The target is a bacterial ATPase.

Target sequence: MIDMKRDVKSMSDREIVRVRVLNAPRELVFKTWTEPEHVDKWWGPRGFTTKTHRMEVKPGGSWHYLMIHAEHGEFDNLITYREVVRPERLVYSHGTSEEPEQFQVTVTFADEGGKTRLTMHSVWPTAEALEAVKKYGAEEGGNQTLDKMQEYAEKQAGRAT

Starting minibinder sequence: GREEEEAEAKLRRLQAMQARLEREAERKRAGEDPDAQFSYHVFFFAHLLVLGAESRVRRLREARAAQ

Co-folded model of the target and the binder:
């Protein structure tokens, strides 16, 4: 088994925490997470593309999308928002249309001197559930996703200057 | 019923896909190939689909048993 864990801190055997400091203001970073024309460009591990079916970013709203791999096909994903506090906080469940609440994520966007400290806190229902997805590369997949997010958001911020 | 049988068939198909991806991932991991990490990511999304299909089958079976 290859363990590609780098920046992940597990606060319990059900949690993964990731932190990034972005050279972009939090209003812009939040926008890149909540508008489909932005999020479709960066979301997901390398080698995947994202196609949004519907996205409504409000408490009780959802983001229904396909994660697409050229060789292995299309994978249904559903994110259901519990909290949306613009521009500083998202809380959502993540799963599929058939099982929408497979794990929960809290994302915070803290202003840090004009930069953004982004914290992504994932909570799985059991330690066994978390261990299963770690075998499937969830730690490195999440790291790659946040690498792409940071690259995209910082590029957008450079255009604004 | 028909709905339950269709859900069970979908679950078997997704489980077969997951098993194929797992074998591919094992071969690639042994070589420390960057593509092996890519294969694991596909398996993560396949896993979410399998969990959904299992839940659907369970719900249909419980509904039938309650009749």
């Amino acid at each position: 088994m290859i363990d590609m864990k780098r920046d992940v801190k597990s606060m319990s055997d059900r949690e993964i925490v990731r932190v990034r400091v972005l050279n972009a203001p939090r209003e812009l970073v939040f926008k890149t997470w909540t508008e489909p024309e932005h999020v479709d460009k960066w979301w997901g591990p390398r080698g995947f593309t994202t196609k949004t079916h519907r996205m409504e970013v409000k408490p009780g709203g959802s983001w229904h999308y396909l994660m697409i791999h050229a060789e292995h096909g299309e994978f249904d994903n559903l994110i259901t928002y519990r909290e949306v506090v613009r521009p500083e906080r998202l809380v959502y469940s993540h799963g599929t249309s058939e099982e929408p609440e497979q794990f929960q994520v809290t994302v915070t966007f803290a202003d840090e001197g004009g930069k953004t400290r982004l914290t992504m806190h994932s909570v799985w229902p059991t330690a066994e559930a978390l261990e299963a997805v770690k075998k499937y590369g969830a730690e490195e997949g999440g790291n790659q996703t946040l690498d792409k997010m940071q690259e995209y958001a910082e590029k957008q911020a450079g255009r604004a200057t | 019923g028909r709905e339950e049988e269709e859900a069970e068939a979908k679950l078997r198909r997704l489980q077969a896909m997951q098993a194929r991806l797992e074998r591919e991932a094992e071969r690639k991991r042994a070589g420390e190939d960057p593509d092996a990490q890519f294969s694991y990511h596909v398996f993560f999304f396949a896993h979410l689909l399998v969990l959904g299909a299992e839940s659907r089958v369970r719900r249909l079976r419980e509904a039938r048993a309650a009749q």

All structures and binding outcomes here are computed predictions, not measurements.

Were the binder to take on F44W, the predicted result would be a loss of binding. Phe44, on the binder's second helix, rests against the target's Phe103, Trp124, Val133 and Ala138. Tryptophan keeps most of these contacts but loses Trp124, suggesting that the larger ring fits this hydrophobic patch less well. The starting design remains the baseline, the best design so far.

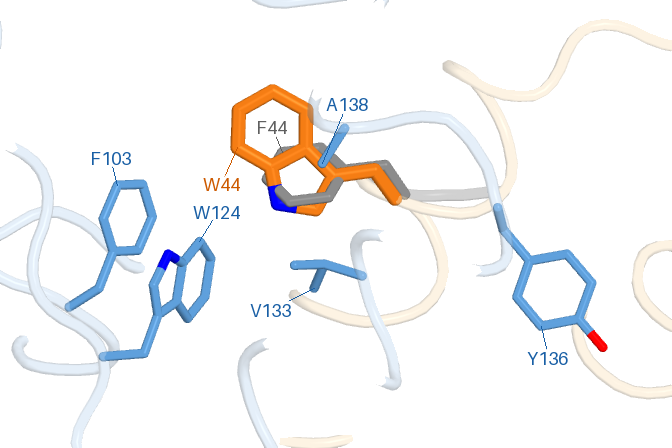
F44W, with the old side chain in gray, the new one in orange, and target residues including Phe103, Trp124 and Val133 in blue. Dashes in these pictures mark polar contacts in a single prediction; only those that persist from model to model count as bonds in the text.

With the L49N mutant, binding is expected to increase relative to the baseline. Like leucine, asparagine at this second-helix position lies against the target's Phe75 and Asp76, but its amide adds a hydrogen bond to the Asp76 backbone. Satisfying that polar group probably helps, and the binder's Met17 also gains contact with target Phe75. L49N is carried forward.

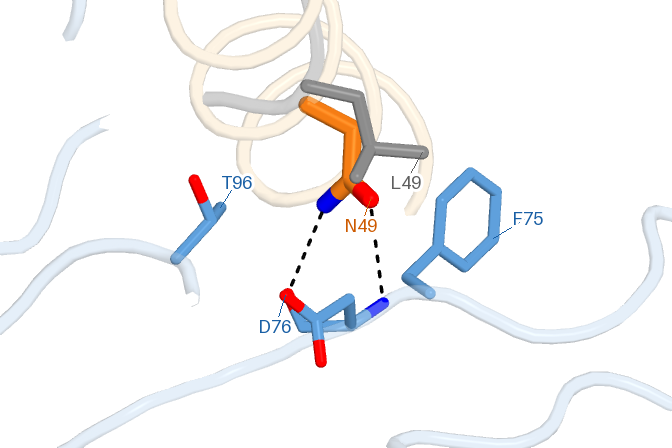
L49N beside target Phe75, Asp76 and Thr96.

As for F45L with S55Y, both on the second helix, the binder is predicted to bind worse. Its Phe45 nestles among the target's Pro45, Phe48, Met67, Phe75 and Asn77, and the smaller leucine no longer reaches Pro45 or Asn77. Tyrosine at 55 still touches target Glu99 but loses serine's hydrogen bond to it. Either change could be responsible, and neither is kept.

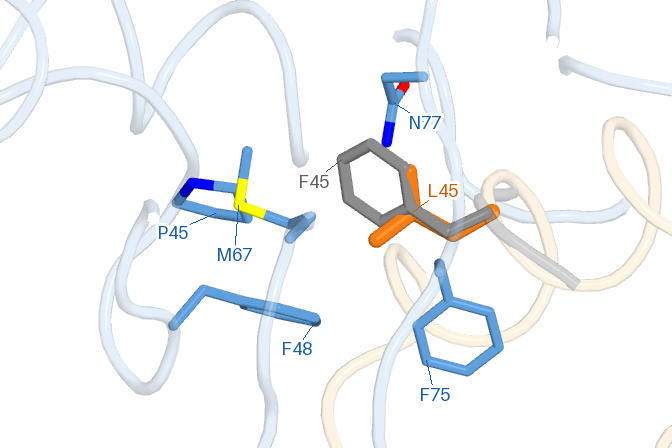
F45L among target Pro45, Phe48, Met67, Phe75 and Asn77.

The E22V mutant is predicted to leave the binder about as able to bind the target. On the first helix, glutamate and valine both lean on target Tyr136, so the charge seems to matter little in this baseline. The binder's His47 gains contact with target Val133 to no evident benefit, and Glu22 stays.

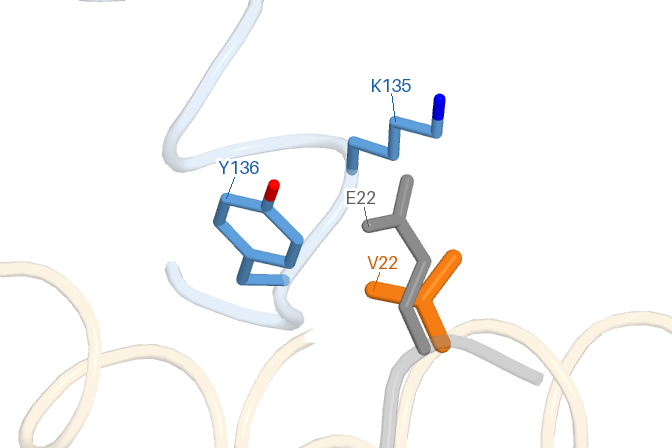
E22V beside target Lys135 and Tyr136.

Were the binder to adopt F45Y and G52Y together, the computed result would be a large loss of binding. This mutant cannot be placed reliably on the target, so only the old contacts offer clues. A hydroxyl at 45 may not suit the largely hydrophobic pocket, while a ring replacing the second helix's Gly52 may crowd the target's nearby Thr96, Glu98, Glu99 and Gln102. Both changes are dropped.

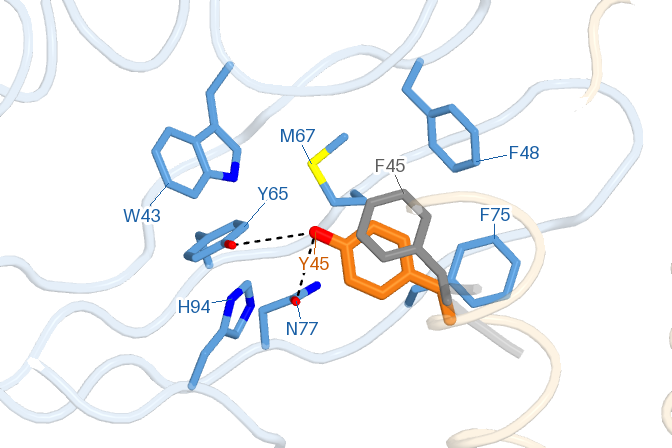
F45Y with target residues including Phe48, Met67, Phe75 and Asn77.

Once F45I is made, binding is expected to fall below the baseline. Like leucine, isoleucine holds on to the target's Phe48, Met67 and Phe75 but misses Pro45 and Asn77. A new contact between binder Leu48 and target Phe103 does not compensate. Because this change comes alone, it is cleaner evidence that the pocket prefers the reach of a flat phenyl ring.

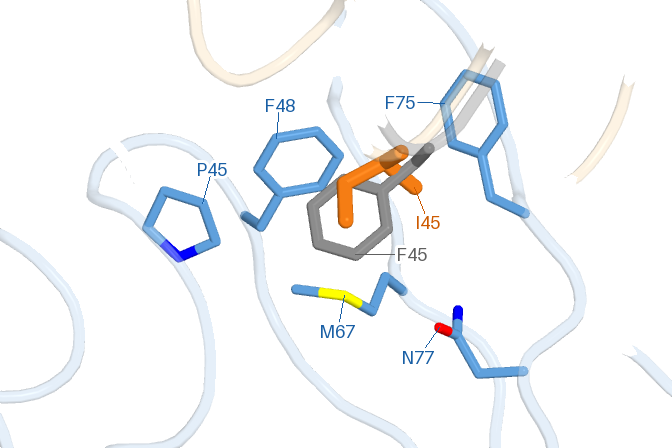
F45I among target Pro45, Phe48, Met67, Phe75 and Asn77.

As for Q37E, the modelled binder ends up binding about as well as before. Gln37, on its second helix, only grazes the target's Glu140 and Gln144, and glutamate finds no lasting partner, so there is probably little to lose. The baseline stands.

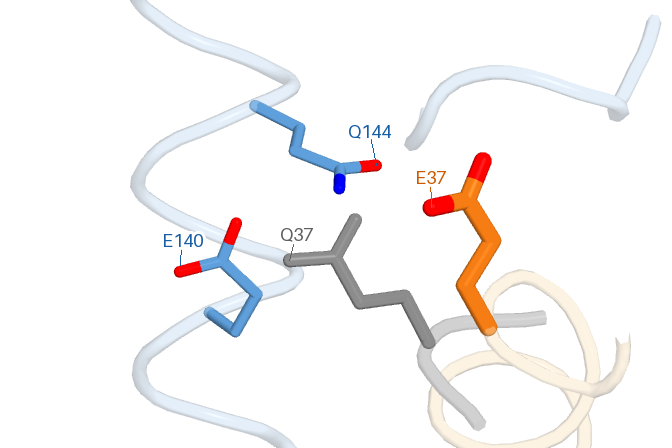
Q37E near target Glu140 and Gln144.

The mutant combining V42N and H47M on the second helix is predicted to be less able to bind. The binder's Val42 fits among the target's Phe48, His69, His72 and Phe75. Asparagine gains a hydrogen bond to His72 but lets go of His69 and Phe75. Methionine at 47 settles against target Val133, which histidine only brushes. A polar amide may be a poor trade among aromatic rings, though the changes cannot be judged separately. Neither is kept.

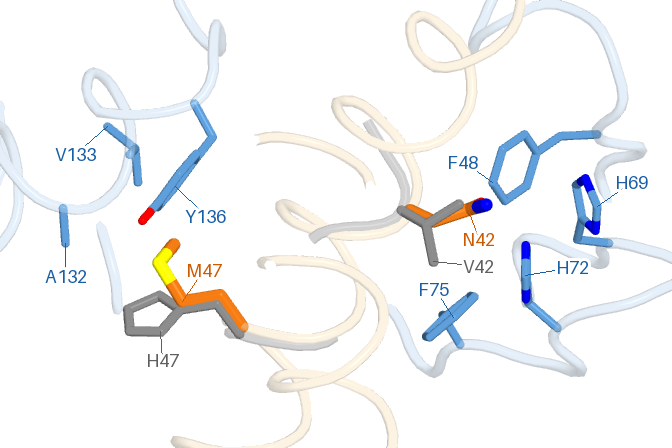
V42N and H47M with target residues including Phe48, His69, His72, Phe75 and Val133.

Were the binder to take on F38E and F43L, the predicted result would be a large improvement in binding. Both sit on the second helix. Phenylalanine at 38 has no stable partner, whereas glutamate lies against target His69 and hydrogen-bonds to it. Leucine at 43 preserves the contact with target Tyr136. Elsewhere, binder Glu22 gains a hydrogen bond to that tyrosine, and binder His41 trades one with target Gln144 for one with the backbone of target Gly137. Pairing a carboxylate with histidine is a plausible source of the gain, but this mutant does not isolate it. Both changes join L49N in the baseline.

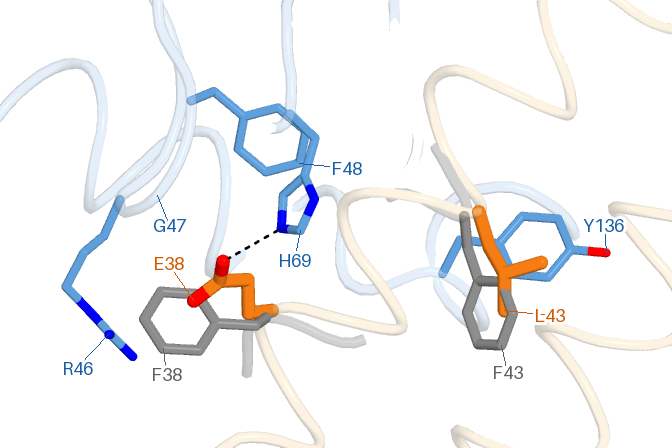
F38E and F43L with target residues including Phe48, His69 and Tyr136.

With S55A, binding is expected to stay about level with the new baseline. Alanine still touches target Glu99 but gives up serine's hydrogen bonds to that residue and to the backbone of target Glu98. Such bonds may be worth little when water can replace them. Ser55 stays in the binder.

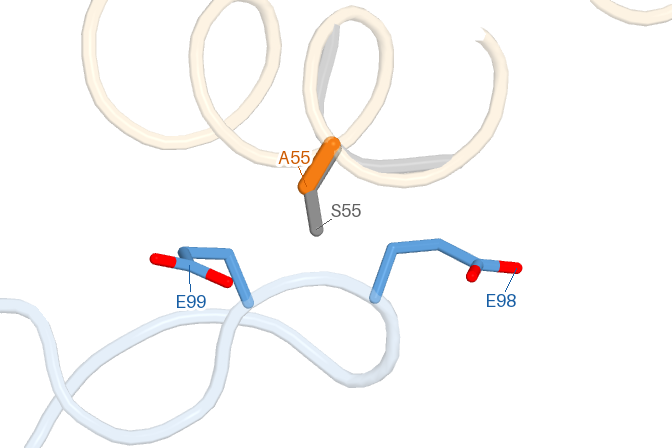
S55A beside target Glu98 and Glu99.

As for E24N, the binder ends up with weaker predicted binding. Glu24, on its first helix, sits near target Glu71, so removing a like charge might look helpful. Yet asparagine makes no lasting target contact, and the binder's Gln37 and Glu38 lose their packing against target Glu140 and His69, respectively. Binder His41 also switches a hydrogen bond from the backbone of target Gly141 to target Gln144. The local contacts do not explain the loss, though a small shift of the whole binder might. The change is dropped.

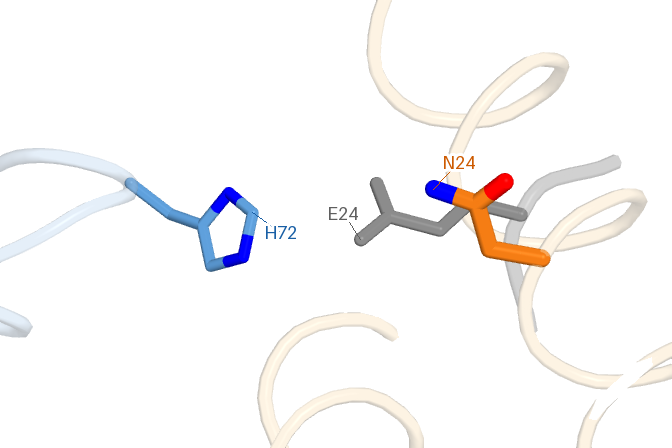
E24N near target His72.

The E38L mutant is expected to leave the binder less able to bind. Leucine cannot reproduce glutamate's hydrogen bond to target His69, loses touch with that residue, and merely skims the target's Arg46 and Gly47. This single change supports a contribution from the binder's Glu38, which is retained.

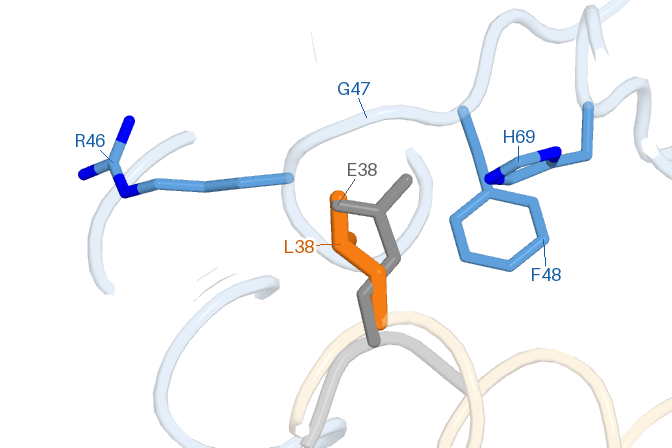
E38L near target Arg46, Gly47, Phe48 and His69.

Were the binder to carry E24H and L43M, the modelled result would be a large loss of binding. Histidine at 24 removes the like charge near target Glu71 but finds no partner, while methionine at 43 meets target Tyr136 as leucine does. The direction agrees with E24N, but the contacts account for neither the size of the loss nor each change's share. The baseline holds.

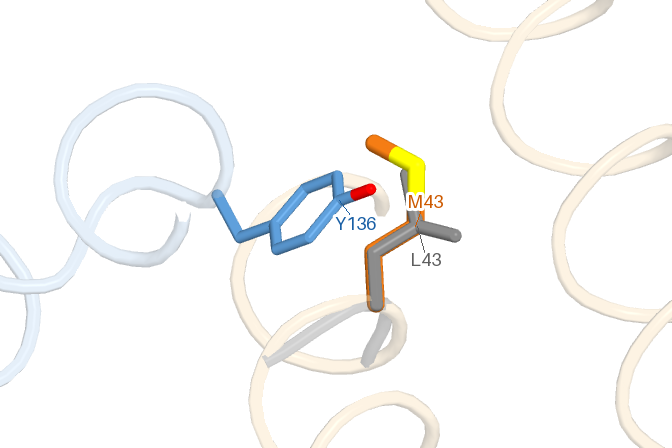
L43M beside target Tyr136.

Once A25L and S55A are combined, binding is expected to decrease. Alanine at 55 again loses serine's hydrogen bonds, but that is tolerated alone, which points to A25L or the combination. Neither alanine nor leucine at 25 makes sustained contact with the target. The extra bulk may instead nudge the first helix, since binder Leu21 loses contact with target His72. Neither change is kept.

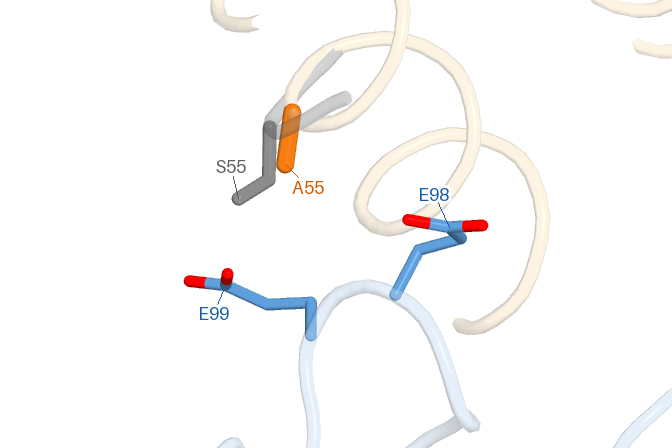
S55A with target Glu98 and Glu99.

As for F44L, the binder is computed to bind about as well as before. Leucine keeps the target's Val133 and Ala138 and exchanges target Phe103 for Tyr136. This patch apparently accepts a smaller hydrophobic side chain more readily than the larger tryptophan. With no clear gain, the binder keeps Phe44.

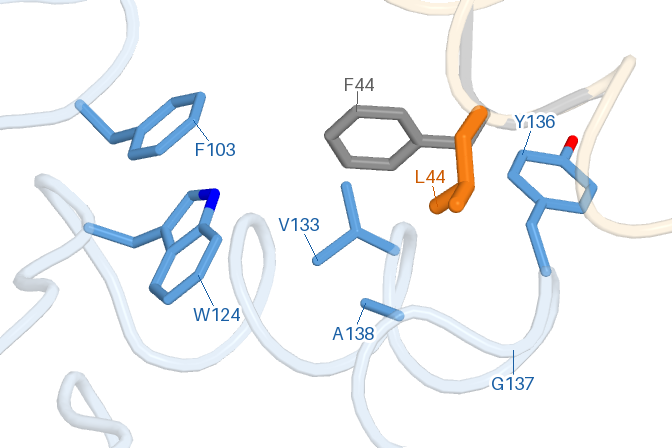
F44L among target residues including Phe103, Val133, Tyr136 and Ala138.

The Q37M mutant is predicted to leave binding much as it is. In this baseline, binder Gln37 rests against target Glu140, and methionine does the same. Together with Q37E, this suggests a permissive position at the edge of the interface. Glutamine stays.

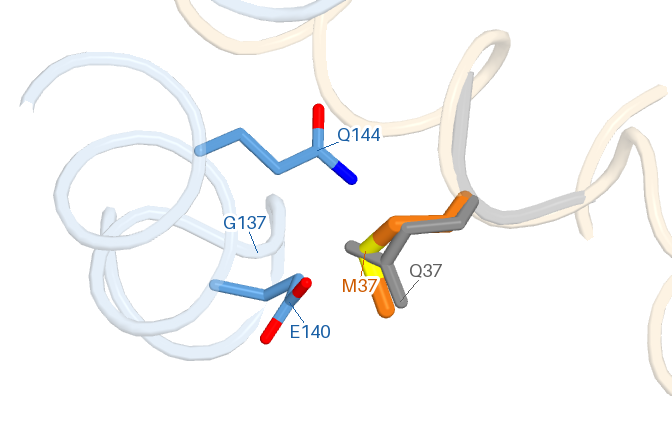
Q37M near target Gly137, Glu140 and Gln144.

Were the binder to take on E38F and R59K, the expected result would be weaker binding. Restoring phenylalanine at 38 removes the hydrogen bond and contact with target His69. Farther along the second helix, Arg59 forms a salt bridge with target Glu98 and hydrogen-bonds to its backbone, whereas the shorter lysine hardly reaches it. Binder Lys10 gains its own salt bridge to Glu98, apparently without making up the difference. The loss agrees with E38L, though R59K may contribute too, and both changes are dropped.

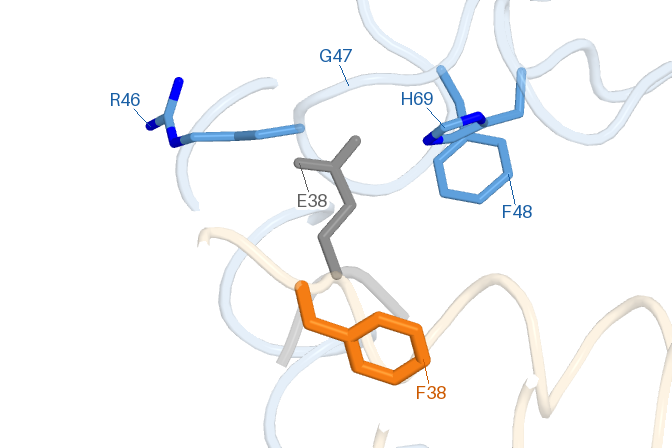
E38F near target Arg46, Gly47, Phe48 and His69.

The best design overall carries F38E, F43L and L49N. Its interface is modelled with confidence, and it is predicted to bind far better than the starting design.

Final sequence: GREEEEAEAKLRRLQAMQARLEREAERKRAGEDPDAQESYHVLFFAHLNVLGAESRVRRLREARAAQ

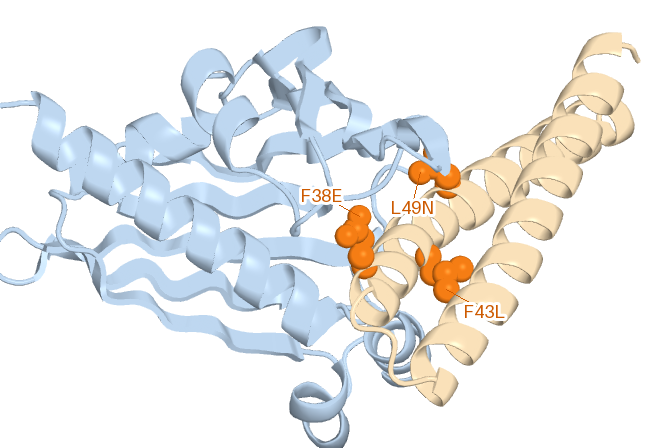
The final complex, with the target in pale blue, the binder in pale orange and the side chains changed from the start as orange spheres.

Against this target, the predictions favor a binder whose second helix presents a hydrophobic center flanked by polar partners. At the center, they favor phenylalanine at 45 to fill the pocket around target Phe48, Met67 and Phe75, and phenylalanine or leucine at 44. A compact nonpolar residue such as valine probably suits 42, and histidine at 41 both packs and hydrogen-bonds to the target's backbone. On the flanks, they favor glutamate at 38 for target His69 and asparagine at 49 for the backbone of target Asp76. The best design also has leucine at 43 against target Tyr136 and arginine at 59 against target Glu98, though neither is tested alone.

Binder positions 22, 37 and 55 tolerate the single changes tried. The predictions disfavor tryptophan at 44, a branched aliphatic residue at 45, a hydrophobic residue at 38, and possibly added bulk at 25 or 52. They also favor keeping glutamate at 24, despite the like charge facing it on the target.